Q: How does a nanobody fit a greasy, aromatic pocket whose rim mixes charged side chains, exposed backbone and hydrophobic loops? The target is FK506-binding protein 1, a prolyl isomerase.

Target sequence: MSEELPQIEIVQEGDNTTFAKPGDTVTIHYDGKLTNGKEFDSSRKRGKPFTCTVGVGQVIKGWDISLTNNYGKGGANLPKISKGTKAILTIPPNLAYGPRGIPPIIGPNETLVFEVELLGVNGQ

Starting nanobody: QLQLVESGGGLVQAGGSMRLSCAASGTIGVSFMGWHRQAPGKQRELVAKIYGDITDYDDSVKGRFTISRDNTKNTVYLQMNSLKVEDTAVYYCAAENPIITRPYYWGQGTQVTVSS

Computed backbone of the complex, before any changes:
Amino acid sequence: MSEELPQIEIVQEGDNTTFAKPGDTVTIHYDGKLTNGKEFDSSRKRGKPFTCTVGVGQVIKGWDISLTNNYGKGGANLPKISKGTKAILTIPPNLAYGPRGIPPIIGPNETLVFEVELLGVNGQ
Amino acid sequence: QLQLVESGGGLVQAGGSMRLSCAASGTIGVSFMGWHRQAPGKQRELVAKIYGDITDYDDSVKGRFTISRDNTKNTVYLQMNSLKVEDTAVYYCAAENPIITRPYYWGQGTQVTVSS
């Protein structure tokens, strides 16, 4: 429990039965912003949901932790995300791109804020 | 999966122009696209990157190269003007997603040869 965790705010509850585990494929809509509100990415504006494998390091650590409930380990004040959930993820830089960032849009030590909607797990 | 296919390379005289294209296809969305190049015996280096409406260029190509993107075709272009012999390299398309650990995807490369 000494590891830093993302902050998760549930804005709409999902089905509370369908949860992703490490190795699962998820389908998700997201809007990513810096803390100053500047958007750096949006699956909604691209018009296609994003699909990735979680819990395996394919995506930033903050997403792996958020979507798998800390690889199944849970954590203090870490809500679970089920299919249908809309949430706001606040991901500190060490769970994202740290001191290097992705210049020029994501600078060093940026906290990332994602508005996410979990649409499916393993094609469900 | 994400696949990147470059086209448009070839032989060109110094002072000439050439346009490279890179089409991205697959199930993973692409937020950042760009071009890198590798001259014989040298390390691969960034040439240009585009994300949304924002572009970034290596100093050696500023004012001569222009990166652009057609989101409806999921294609990025590199317009290369005032080419120099020093621009000779294999040019690689690259794609990144801020969510996916980087670098994630590379094309196979296209040769650009600038003759004097």

A: It has to bury nonpolar surface while finding partners for the polar groups it covers. All structures and binding outcomes here are predicted by a computational model, not measured in an assay. Numbering runs sequentially along each chain, without an antibody scheme.

Q: What does changing the binder's Lys49 to Gly, in CDR2, do?

A: The mutant ranks lower than the start, which remains the current lead. Neither is placed reliably on the target, so contacts cannot explain the difference.

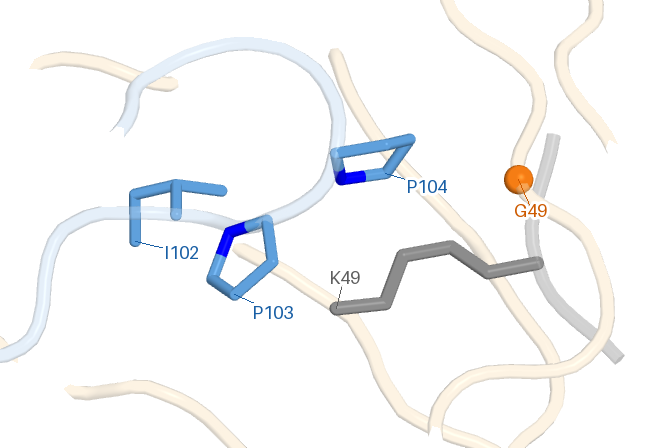
Lys49 to Gly, with the old side chain gray, the new one orange, and target residues Ile102, Pro103 and Pro104 blue. The close-ups each come from a single predicted structure, whose polar contacts are dashed; the text counts only contacts that most of the models share.

Q: And Glu96 to Val, in CDR3?

A: It ranks higher and becomes the current lead. The complex now has a well-defined pose, with Val96 against target Ile105. A small hydrocarbon probably suits that hydrophobic loop better than a carboxylate does.

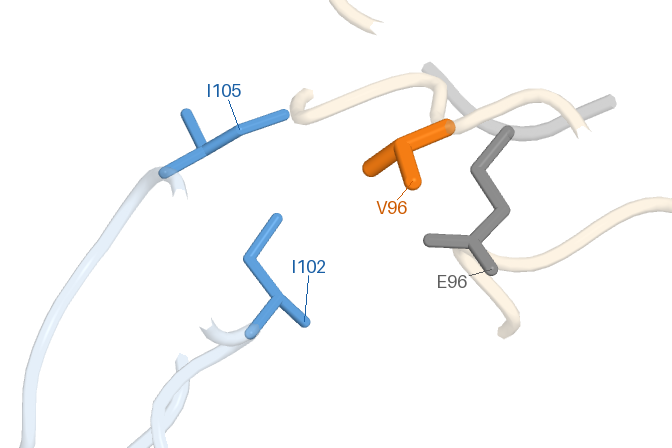
Glu96 to Val, with target Ile102 and Ile105.

Q: What about Ile54 to Pro, in CDR2?

A: The ranking is essentially unchanged, and Ile54 stays. Neither residue keeps a steady contact with the target.

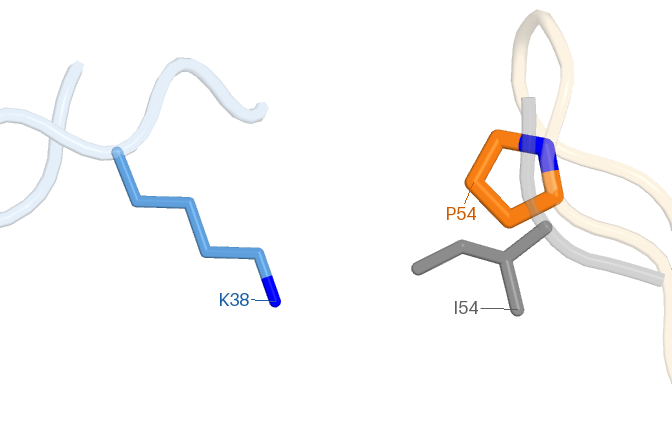
Ile54 to Pro, with target Lys38.

Q: Ile99 to Gln, in CDR3?

A: That is a large predicted loss. Ile99 fills the target pocket of Tyr30, Phe50, Val59, Trp63 and Phe114, while its backbone hydrogen-bonds to target Tyr97 and the Ile60 backbone. With Gln, no reliable pose remains, probably because burying an amide among those nonpolar groups is costly.

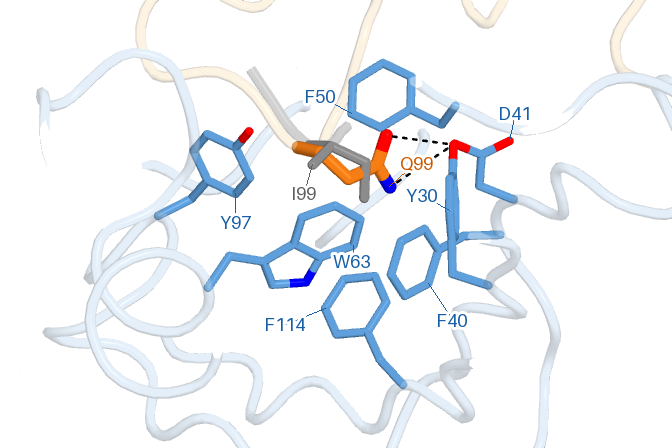
Ile99 to Gln, with target Tyr30, Phe50, Trp63, Tyr97 and Phe114.

Q: How does Phe32 to Asn, in CDR1, fare?

A: It ranks about level and is not kept. Phe32 touches target Pro104 and Ile105, Asn only Ile105. Binder Ser31 loses its hydrogen bond to the target's Phe40 backbone. Binder Tyr51 trades a bond to the target's Glu39 backbone for bonds to that side chain and the Ser42 backbone, plus packing on Asp41, which may compensate.

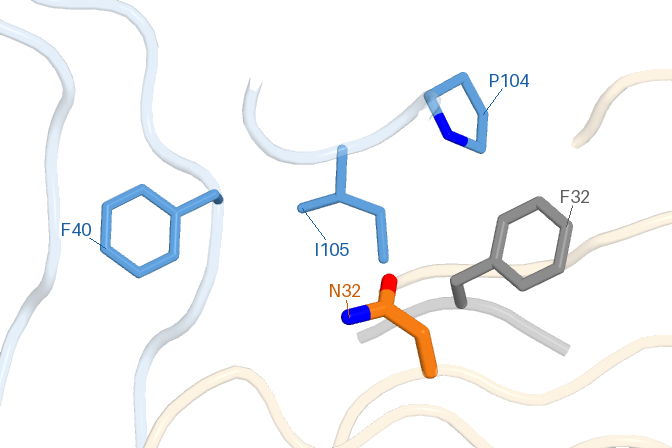
Phe32 to Asn, with target Phe40, Pro104 and Ile105.

Q: And Ile100 to Lys, in CDR3?

A: Predicted binding is stronger, making this the current lead. The backbone hydrogen bond to target Tyr97 persists, and Lys adds packing on target Gln58. A long chain with a charged tip may suit this polar rim, although binder Tyr51 and Thr101 lose bonds to the target backbone at Glu39 and Gln58, respectively.

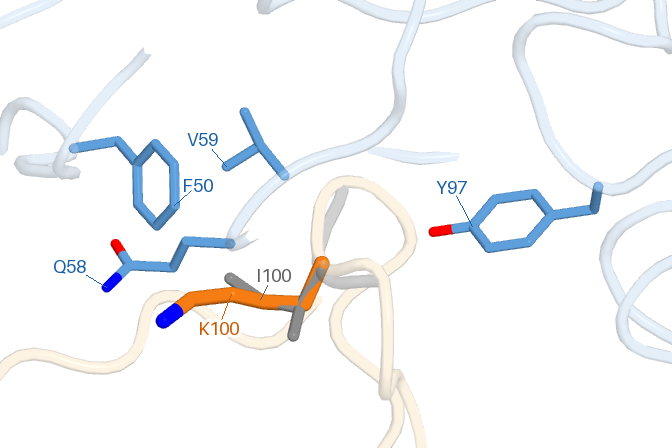
Ile100 to Lys, with target Gln58, Val59 and Tyr97.

Q: What happens with Pro98 to Ile, in CDR3?

A: It is inferior by the score. Ile keeps proline's contacts with target Phe40, Asp41 and Tyr97 and adds Ile102 and Ile106. However, binder Val96 leaves target Ile105, and binder Ile99 loses its backbone bond to target Tyr97. Proline's ring may hold the loop in a shape worth more than the extra packing.

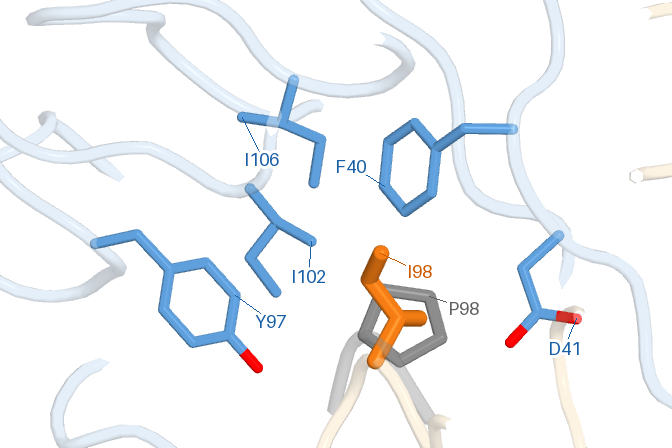
Pro98 to Ile, with target Phe40, Asp41, Tyr97, Ile102 and Ile106.

Q: Tyr104 to Val, further along CDR3?

A: This mutant ranks lower. Tyr104 rests against target Ile102, whereas Val makes no lasting contact, presumably being too short.

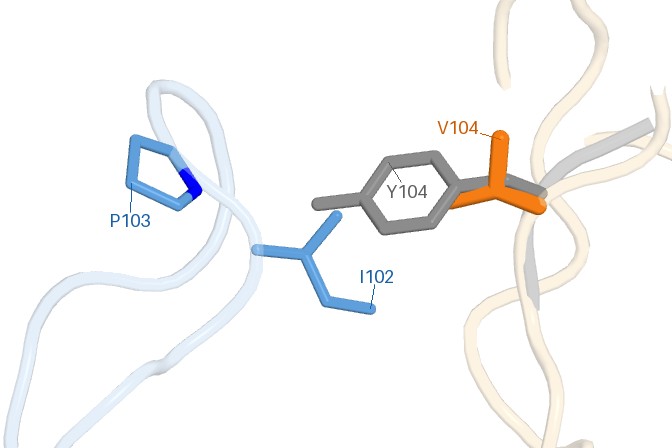
Tyr104 to Val, with target Ile102 and Pro103.

Q: What about Ser31 to Tyr, in CDR1?

A: Predicted binding is much weaker. Ser31 hydrogen-bonds to the target's Phe40 backbone and lies against Asp41. With Tyr the pose becomes uncertain, suggesting there is no room for a ring.

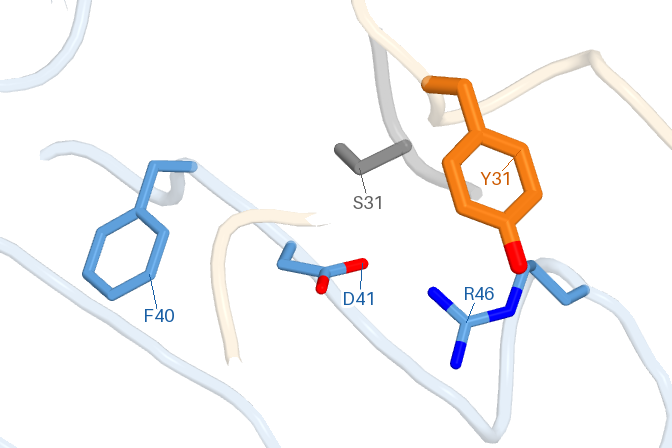
Ser31 to Tyr, with target Phe40, Asp41 and Arg46.

Q: And Lys49 to Phe, in CDR2?

A: A large predicted gain makes this the current lead. Lys touches target Pro104, while Phe covers both Pro104 and Ile105. Binder Phe32, framework Leu46 and Tyr51 gain packing on target Ile102, Pro104 and Glu39, respectively, though binder Val96 leaves target Ile105. The ring probably gives this loop a broad nonpolar face, which Lys offers poorly and Gly not at all.

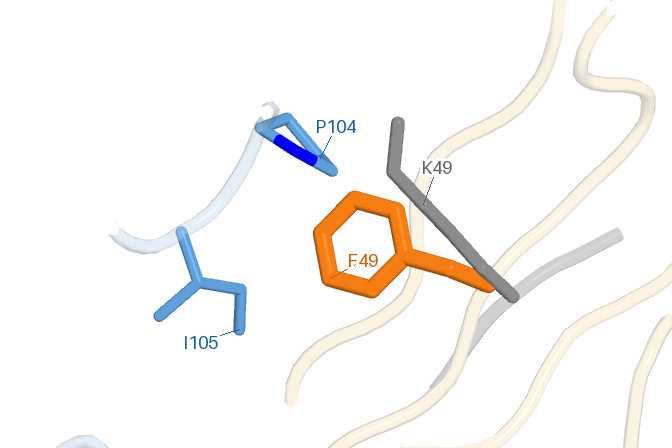
Lys49 to Phe, with target Pro104 and Ile105.

Q: How about Pro98 to Leu?

A: It ranks far lower. Leu keeps target Phe40 and reaches Ile102, Ile105 and Ile106, but loses Asp41 and the backbone bond to Tyr97. Binder Ser31 switches its bond from the target's Phe40 backbone to Asp41, binder Tyr51 loses its bond to the target's Asp41 backbone, and binder Phe32 leaves target Ile102. Again, replacing proline seems to unsettle the surrounding hydrogen bonds.

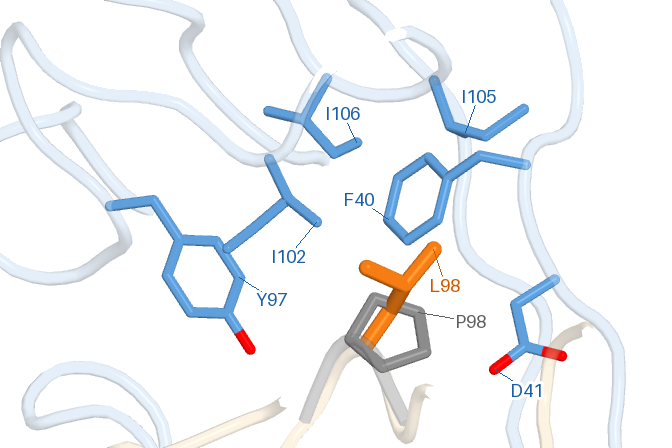
Pro98 to Leu, with target Phe40, Asp41, Tyr97, Ile102, Ile105 and Ile106.

Q: The binder's Pro103 to Glu, in CDR3?

A: The predicted loss is large. Proline sits against target Tyr97 and Ile102, and the mutant cannot be placed with confidence. A charge is probably unwelcome on that largely nonpolar patch.

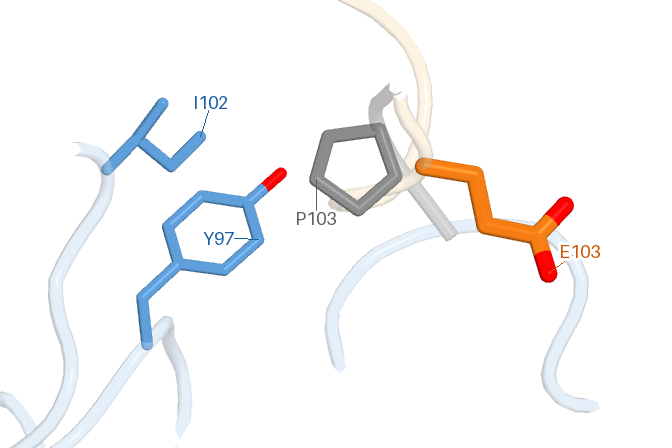
Pro103 to Glu, overlaid on the earlier design's pose, with target Tyr97 and Ile102.

Q: What does Phe32 to Ile do?

A: Predicted binding hardly changes, so Phe stays. Ile keeps target Ile105 but loses Ile102. Binder Ser31 exchanges its previous contacts for hydrogen bonds to target Asp41 and Arg46. Together with Asn, this suggests a tolerant position.

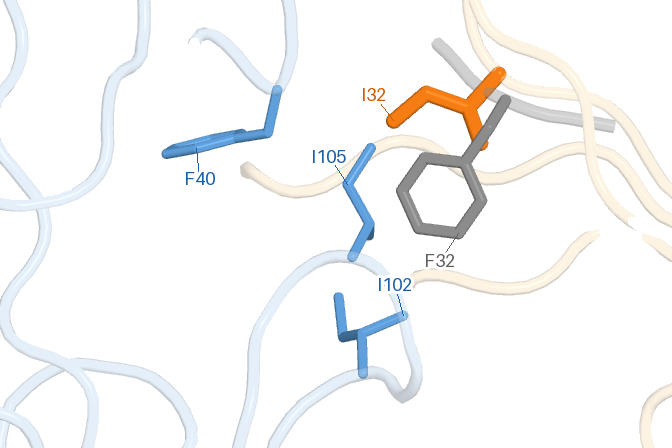
Phe32 to Ile, with target Phe40, Ile102 and Ile105.

Q: And the binder's Pro103 to Phe?

A: It is inferior by the score. Phe retains target Tyr97 and Ile102 and adds Arg100. Binder Thr101 gains contacts with target Gln58, and binder Phe32 shifts from target Ile102 to Phe40. But binder Ile99 loses its backbone bond to target Tyr97, so this proline may also help shape the loop.

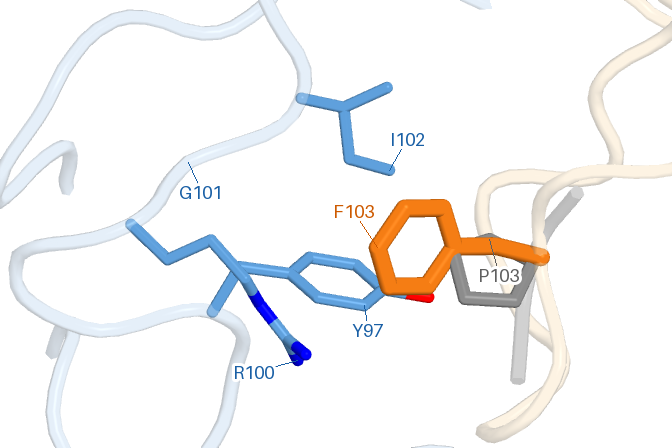
Pro103 to Phe, with target Tyr97, Arg100 and Ile102.

Q: Tyr51 to Phe, in CDR2?

A: Predicted binding is far weaker. Tyr51 hydrogen-bonds to target Glu39 and the Asp41 backbone, and packs against both residues, Phe40 and Ile105. Phe keeps only the packing on Glu39 and Phe40. The hydroxyl is the sole difference, and it apparently positions the ring as well as bonding.

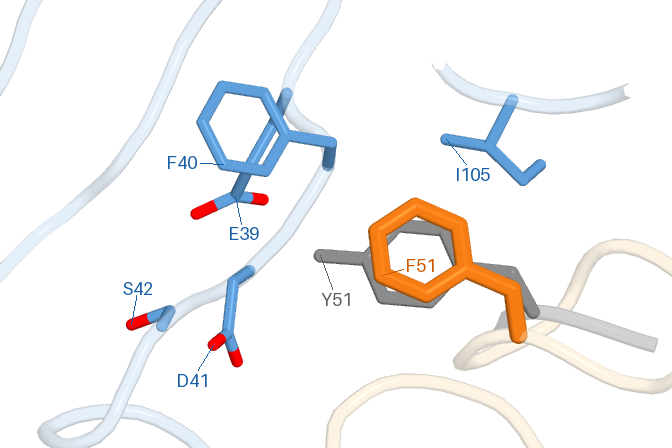
Tyr51 to Phe, with target Glu39, Phe40, Asp41 and Ile105.

Q: What about Thr101 to Tyr, in CDR3?

A: The two rank about equally, and Thr stays. Tyr gives up a hydrogen bond to the target's Gly57 backbone and gains packing on Val59. The backbone-to-backbone bond with target Gln58 survives, which may explain the tolerance.

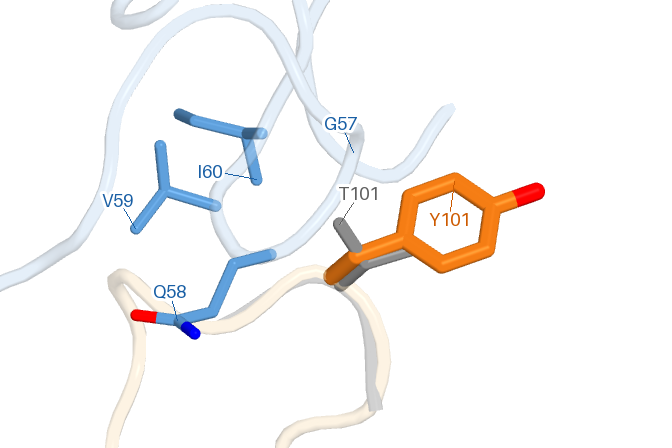
Thr101 to Tyr, with target Gly57, Gln58 and Val59.

Q: And Val30 to Pro, in CDR1?

A: That is a predicted loss. Val30 only grazes target Arg46, and Pro has no stable contact. Neighbouring binder Ser31 trades its bond to the target's Phe40 backbone for one to Arg46, but a similar trade accompanies the neutral Phe32 to Ile, so the contacts do not settle the cause.

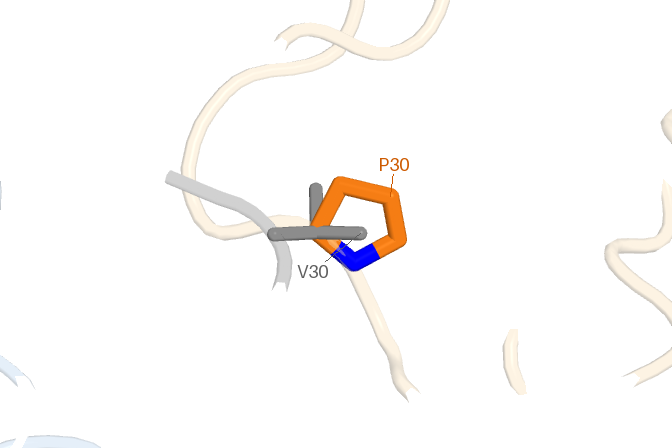
Val30 to Pro, with no target residue close enough to draw.

Q: Which design is best overall?

A: The one carrying three substitutions: Glu96 to Val, Ile100 to Lys and Lys49 to Phe. It ranks far higher than the start and has a confidently predicted interface.

Its sequence: QLQLVESGGGLVQAGGSMRLSCAASGTIGVSFMGWHRQAPGKQRELVAFIYGDITDYDDSVKGRFTISRDNTKNTVYLQMNSLKVEDTAVYYCAAVNPIKTRPYYWGQGTQVTVSS

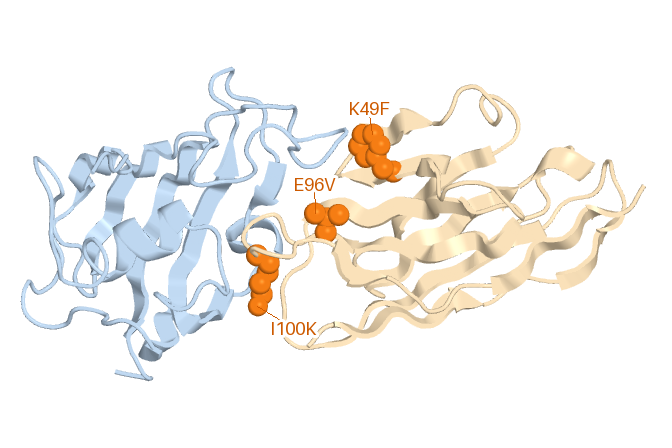
The whole complex, with the target pale blue, the binder pale orange, and side chains that differ from the start as orange spheres.

Q: So what does this target want from a binder?

A: The predictions favor a hydrophobic plug, binder Ile99, in the aromatic pocket, with nearby backbone hydrogen-bonded to target Tyr97, Ile60 and Gln58. Binder prolines 98 and 103 appear to support that loop, and Lys100 suits the rim.

Against the target's Ile102 to Ile105 loop, they favor nonpolar or aromatic side chains, here binder Phe49, Val96 and Tyr104. Along target Glu39 to Asp41, they favor the hydroxyls of binder Tyr51 and the small Ser31. Binder positions 32, 54 and 101 tolerate the substitutions tried.

In the binder, the predictions argue against a polar plug, acidic residues at 96 or 103, bulk at 31, proline at 30, removing the hydroxyl at 51, and giving up the CDR3 prolines for extra packing.